Mutating a nanobody against a DsrE family protein

The starting design is a 119-residue nanobody that sits across a helix and the C-terminal strand of its target, a DsrE family protein from a Nitrospirota bacterium. Every structure and outcome here comes from computer prediction, and nothing has been measured at the bench.

Target: MAAYLILISSAPDTKNFNRVFYTAGSLREDKNDVSLFFIQDGVRAAIDSDWPTKRELDKLINSGVKCYALDEDLRLRGFEKSILLSEIIPAGYNELVELMAAEGVSTLGAF

Starting nanobody: QVQLVESGGGLVQAGGSLRLSCGASGTTSPFFFSGWYRQASGKQRELVASILDDVFTLYADSVKGRFTISRDNAKNTVYLQMNSLKPEDTAVYYCKAILIEDDFLYDYWGQGTQVTVSS

This is the structural model for those sequences.
């Protein structure tokens, strides 16, 4: 069992989103410790909207995956915290760097 | 094969300065995250300084105001300028970097470089 931080920088249902989202699912099925951190356009996955794979995100969260969204990127896109899905943890750059820097954590992503 | 190579360590008197370098060889891929860690004998490795994509730097409280992290993207190199060095800064310093390779992030660690600060 290993620990992974998956950065998702692309909007839902795009090529790079799907590549890393599928990877997160596979790592979690293998019982690794997985966290998702939405940055850039990826924060669109963290707001209350209807996108085709949203049900799959709910499954990951219910399996114990922690999900974060970068406050700066939400703000730059005009997204209020009130429209953030309740399961998503809003977090700043300090929290992002601390997660990326943690001992034993591998950071993955597609850009 | 990608490798991170640290340089610039050595012996220095208290109050002195050193500049550490960490270069990525075997690739021209840009850095997304770079960090300097240190491990003193008998202690846990700790994060000293980090820089994320030219937008955010974070320092350990023990080095704020004395150390500066920077990078040169054209050279795929990250630096740690260490000023006003103290004996308690003595440690092996390690570089960690996350590179963007073919649209994916990959973690790498350097082998470490010794910094010794004498009284």

Numbering is sequential along each chain, with no antibody scheme. The nanobody's CDR2 covers the helix, with Leu52, Val55, Phe56 and Leu58 spread over the target's Tyr93, Asn94, Leu96, Val97 and Met100. CDR1 adds Phe32 and Phe33 at target Met100, while framework Tyr37 and Leu47 meet target Ala101. CDR3 runs alongside the target's final residues, from Thr107 to Phe111, making backbone hydrogen bonds. Each mutant is compared with its parent, the best design up to that point.

The first mutant combines F32V, F33I and D107S, and is predicted to be very damaging. No reliable binding pose emerges. In the parent, Phe32 lies against the target's Leu7, Met100 and Phe111, Phe33 also covers Met100, and Asp107 hydrogen-bonds to the backbone of target Thr107. Smaller, branched CDR1 side chains may leave the hydrophobic patch underfilled, though the three mutations cannot be separated.

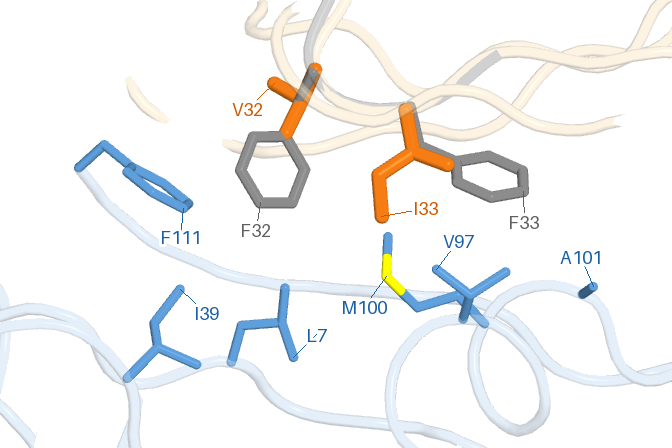
F32V and F33I laid onto the parent's pose near target Leu7, Met100 and Phe111, with old side chains gray, new ones orange and target residues blue. Each close-up shows one of several predicted models, with close polar atoms joined by dashes; only those that persist from model to model count as bonds in the text.

With F33D, D103S, L105I and D107M, the modelled interface deteriorates sharply, and the nanobody's placement becomes uncertain. The parent's Leu105 nestles among target Leu7, Leu108, Gly109 and Phe111, and its Asp103 pairs backbones with Phe111. Isoleucine branches closer to the backbone and may fit poorly, while Asp33 puts a charge where a ring covered target Met100. Either could contribute.

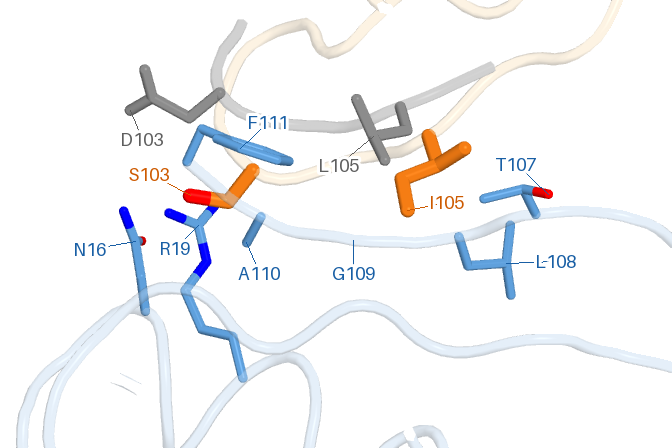
L105I and D103S overlaid on the parent's pose, beside target Leu108, Gly109 and Phe111.

V55I, in CDR2, is predicted to be tolerated. Isoleucine touches target Tyr93 just as valine does. A salt bridge also appears between framework Arg45 and target Glu103, without an overall gain, and the parent stays.

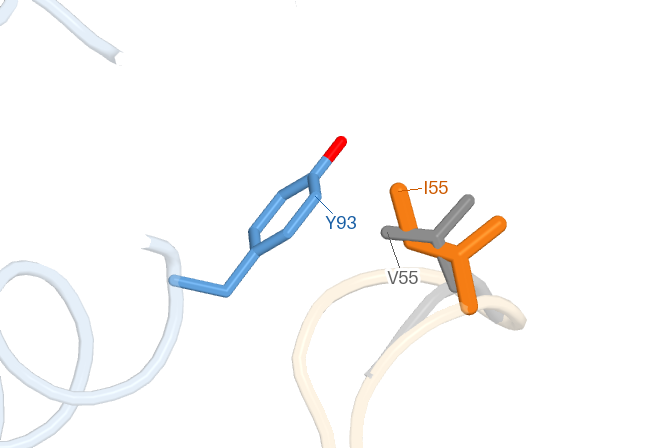
V55I next to target Tyr93.

D107E, in CDR3, is computed to be favorable, and this mutant becomes the parent. Aspartate's hydrogen bond to the backbone of target Thr107 is lost, and the longer glutamate only grazes target Val105, Ser106 and Thr107. The contacts do not explain the gain, but they do suggest this bond is dispensable.

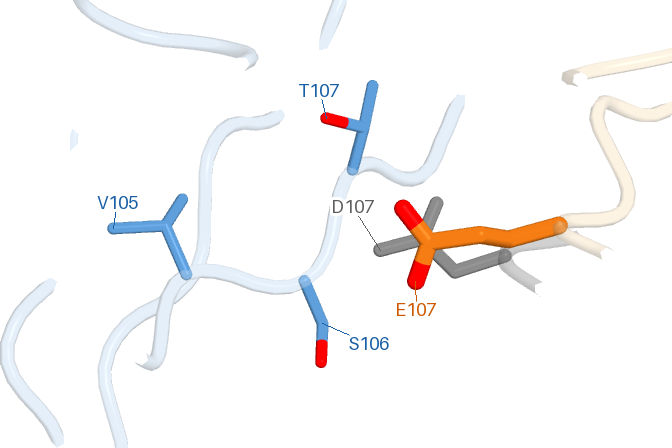
D107E with target Val105, Ser106 and Thr107.

Next come S29G, L58K and E107N, and the modelled interaction gets stronger. Leu58 touched only target Val97. Lysine keeps that contact while adding a hydrogen bond to Asn94 and a salt bridge to Glu98, as suits a hydrocarbon chain with a charged tip. The nanobody's Asn107 restores the bond to the backbone of target Thr107, and position 29 has no consistent contact before or after. The credit cannot be divided, and all three are carried forward.

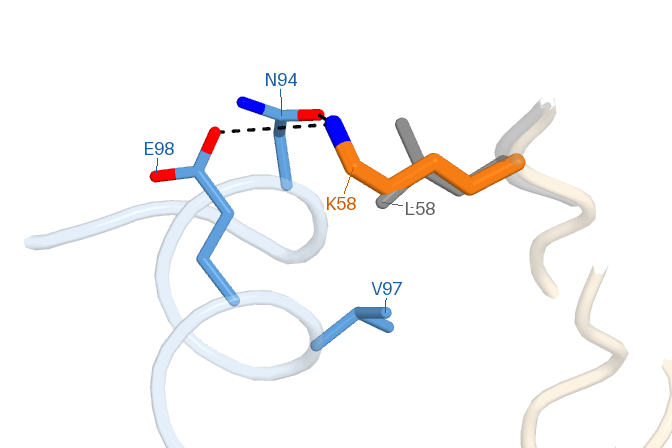
L58K among target Asn94, Val97 and Glu98.

For V55W, K58H, D103K and F104L, predicted binding is essentially unchanged. Trp55 still meets target Tyr93, and His58 keeps Asn94 and Val97 but gives up the Glu98 salt bridge. Lys103 retains the backbone bond to target Phe111 without aspartate's additional packing. Leu104 holds target Ala110 but loses Arg19, and Phe33 picks up Ala101. These positions seem accommodating, although gains and losses could be cancelling. The parent is kept.

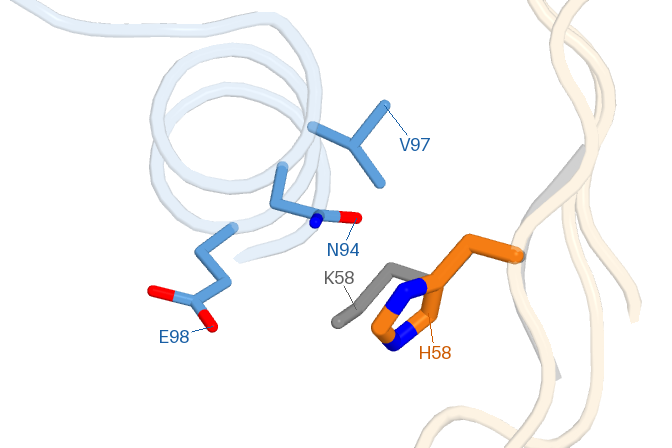
K58H beside target Asn94, Val97 and Glu98.

The combination F104M, L105P and N107R is computed to be strongly unfavorable, leaving no dependable pose. In the parent, these positions meet target Arg19 and the run from Thr107 to Phe111, with Leu105 bonded backbone to backbone with Gly109. Proline has no amide hydrogen to donate and cannot fill a leucine's space, making it the natural suspect, though it is not tested alone.

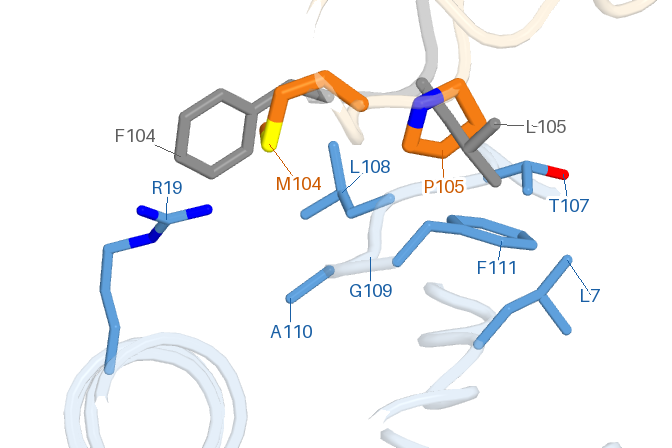
L105P and F104M near target Leu7, Arg19 and the stretch from Thr107 to Phe111.

When F32L, L52R and V55A go in together, predicted binding is greatly reduced. The prediction cannot settle on a complex. Leu52 normally sits among target Tyr93, Leu96, Val97 and Met100, where arginine's charge would probably be costly to bury. Shrinking Phe32 and Val55 could also weaken their hold on the target's hydrophobic surface.

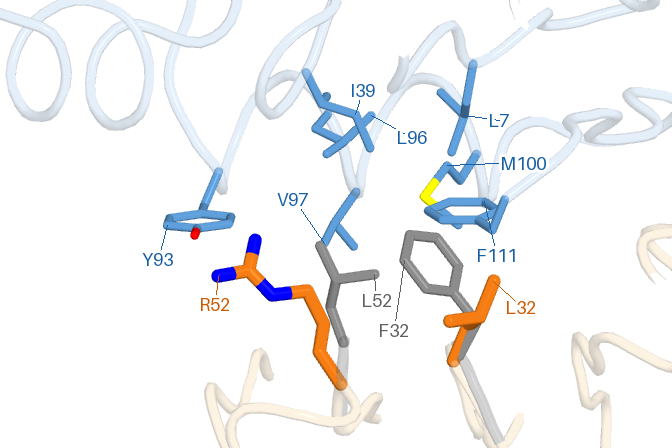
L52R and F32L superimposed on the parent's pose, with target Tyr93, Leu96, Val97, Met100 and Phe111.

F56Y leaves the modelled interaction about as strong as before. Both rings lie against target Tyr93, Asn94 and Val97, and the added hydroxyl finds no new hydrogen bond. The parent stays.

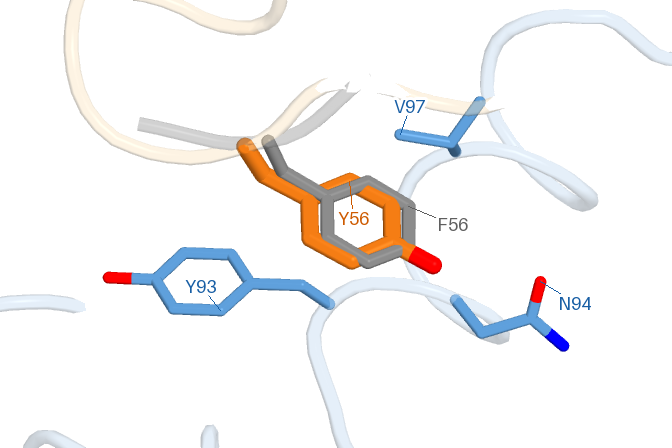
F56Y against target Tyr93, Asn94 and Val97.

With V55I, D103G and N107D, the modelled interaction gets weaker. Ile55 keeps target Tyr93, and Gly103 keeps the backbone bond to Phe111 but loses the packing against it. The nanobody's Asp107 only brushes the strand, without asparagine's bond to target Thr107. That lost bond is an incomplete explanation at best, since D107E also lost it and came out ahead.

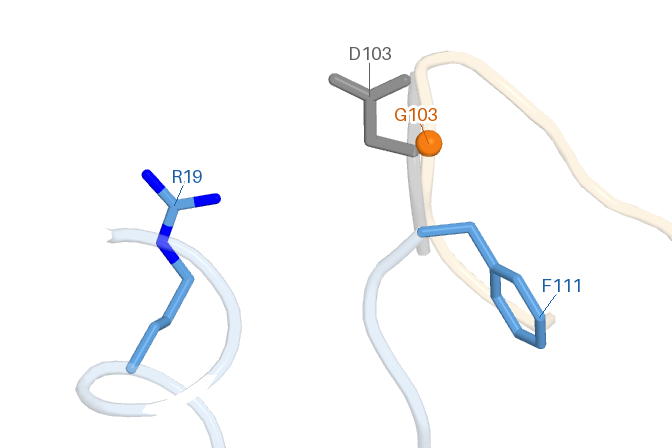
D103G near target Arg19 and Phe111.

The set F32L, L52M, I98L and I100V is predicted to be severely damaging. Met52 and Leu98 keep their predecessors' partners, and Val100 makes closer contact with target Phe111. Leu32, however, holds only target Met100, losing Leu7 and Phe111. CDR2 also loosens: Val55 leaves target Tyr93, and Phe56 and Lys58 both let go of Asn94. New contacts with target Ala101, Glu98 and Glu103 do not compensate. Losing the ring at 32 is a plausible cause, but not an isolated one.

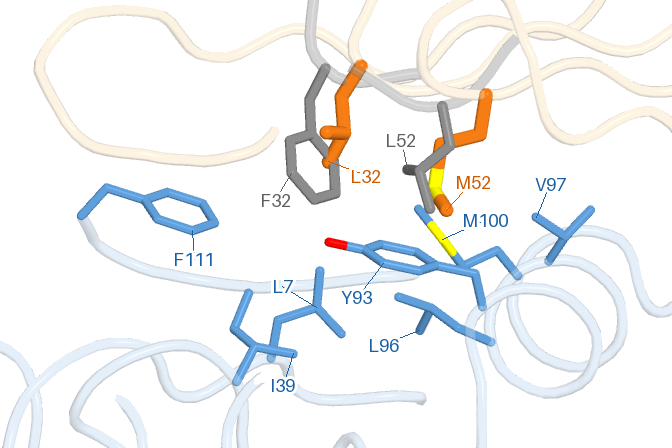
L52M and F32L with target Leu7, Tyr93, Leu96, Val97, Met100 and Phe111.

F33I, D103F and L105H make the modelled interface deteriorate drastically, with no trustworthy pose to inspect. Polar histidine takes Leu105's place beside target Leu7, Leu108 and Phe111, which is probably a poor match. The ring that covered target Met100 from position 33 is gone too, and a bulky one replaces Asp103 next to Phe111, so the blame may be shared.

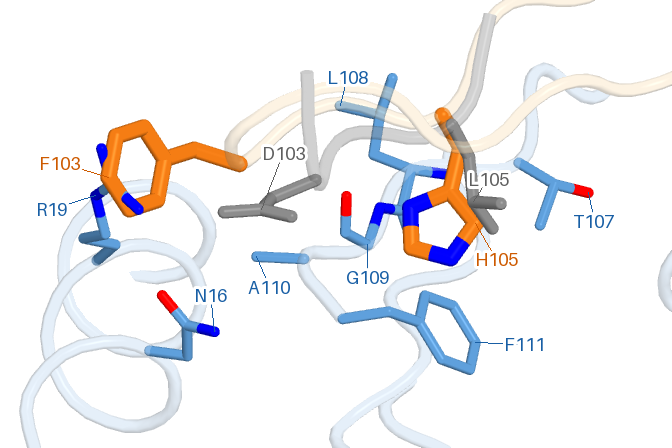
L105H and D103F laid onto the parent's pose, alongside target Leu108, Gly109 and Phe111.

L52F is predicted to be tolerated. Phenylalanine reaches the same target residues as leucine: Tyr93, Leu96, Val97 and Met100. Its neighbors adjust, with Tyr37, Val55 and Phe56 losing some packing while Phe33 and Lys58 gain some. The site seems to accept a larger hydrophobe without rewarding it, and the parent is retained.

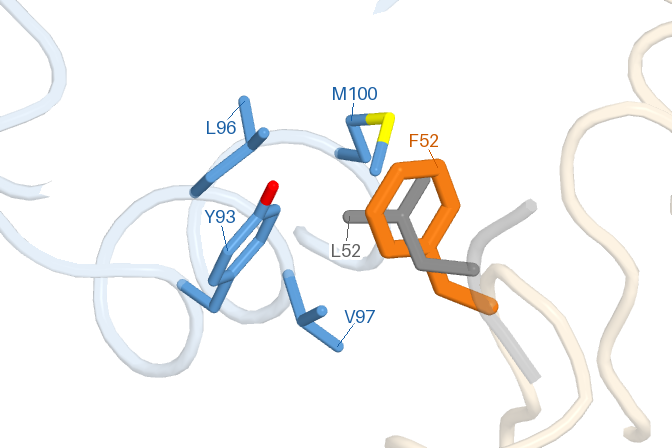
L52F among target Tyr93, Leu96, Val97 and Met100.

V55I, now on the parent carrying Lys58 and Asn107, leaves predicted binding unchanged. Either side chain touches only target Tyr93, so the extra carbon apparently adds little. Valine stays.

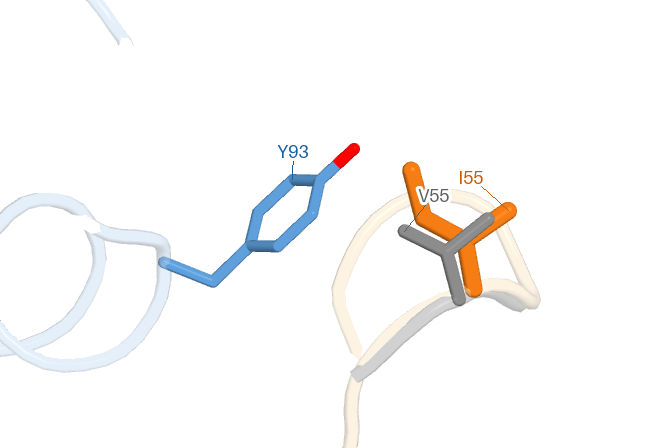
V55I beside target Tyr93.

Together, D53Q, F56Y, D103G and Y106K are predicted to be advantageous, and all four pass into a new parent. Tyr56 keeps target Tyr93, Asn94 and Val97, while Gly103 keeps just its backbone bond to Phe111. Positions 53 and 106 have no lasting target contact before or after. F56Y was neutral alone and D103G appeared in a weaker mutant, so the reason is unclear. The set does remove two acids and add a base, but the contacts cannot tell us whether charge matters.

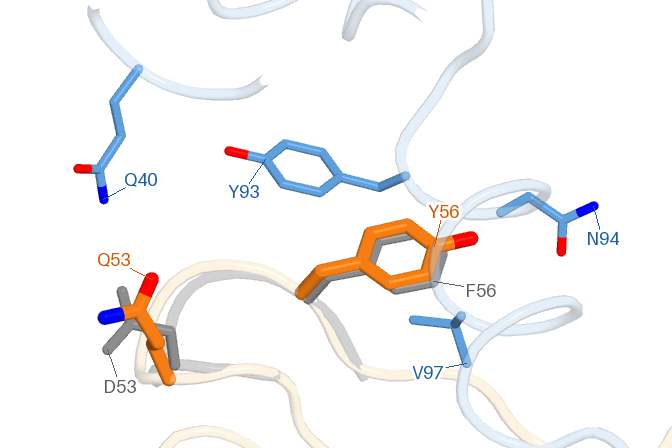
F56Y and D53Q with target Gln40, Tyr93, Asn94 and Val97.

With S50Y, K58T and G103A, predicted binding is reduced, and the parent stands. Tyr50 covers target Val97 and Ala101, where serine only skimmed Val97, and Arg45 gains packing with target Glu103. Meanwhile Tyr37 loses its hold on Ala101 and Leu52 loses Leu96, perhaps through crowding by the new ring. Thr58 keeps target Val97 but reaches neither Asn94 nor Glu98. Ala103 preserves the backbone bond to Phe111.

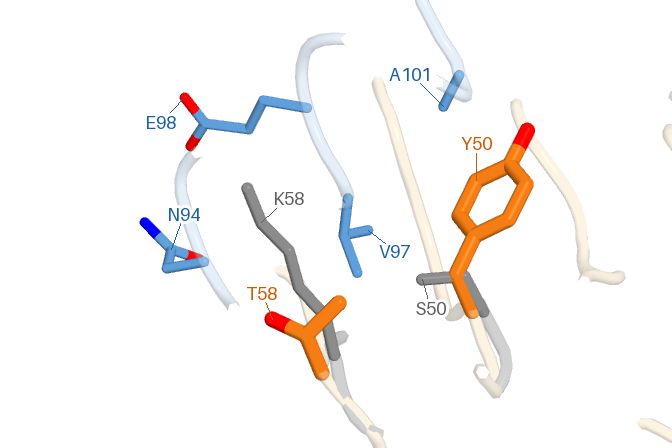
K58T and S50Y near target Asn94, Val97, Glu98 and Ala101.

The best design overall is therefore the one made by D53Q, F56Y, D103G and Y106K. Relative to the start it carries S29G, D53Q, F56Y, L58K, D103G, Y106K and D107N. Its modelled interface is confident, and its predicted binding is greatly improved.

Final nanobody: QVQLVESGGGLVQAGGSLRLSCGASGTTGPFFFSGWYRQASGKQRELVASILQDVYTKYADSVKGRFTISRDNAKNTVYLQMNSLKPEDTAVYYCKAILIEDGFLKNYWGQGTQVTVSS

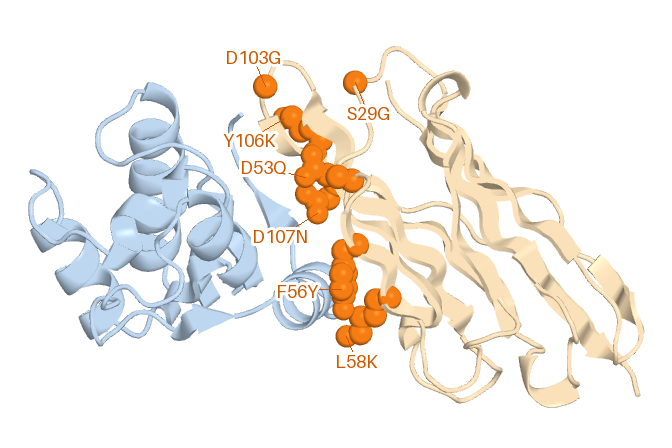
The whole final complex, with the target pale blue, the nanobody pale orange and side chains that differ from the start as orange spheres.

For this target, the predictions favor covering the hydrophobic patch around Leu7, Met100 and Phe111 with the nanobody's Phe32, Phe33 and Leu105. Every mutant that changes one of these fares far worse, though always alongside other mutations. On the helix, position 52 suits leucine or phenylalanine, position 56 suits phenylalanine or tyrosine, and position 55 accepts valine, isoleucine and apparently tryptophan. Position 58 appears to prefer a side chain that touches target Val97 and hydrogen-bonds to Asn94, as lysine and histidine do. The salt bridge to Glu98 may be optional.

Along the target's C-terminal stretch, the favored designs keep backbone bonds from nanobody positions 103 and 105 to Phe111 and Gly109. The side chain at 103 can vary, and both glutamate and asparagine at 107 appear in improved designs. The nanobody's Tyr37 and Lys96 supply further bonds to the target backbone around Met100 and Ala101. The predictions argue for avoiding smaller side chains at 32 and 33, charge at 33 or 52, and proline or polar residues at 105, and for caution with a bulky residue at 50 or a short one at 58.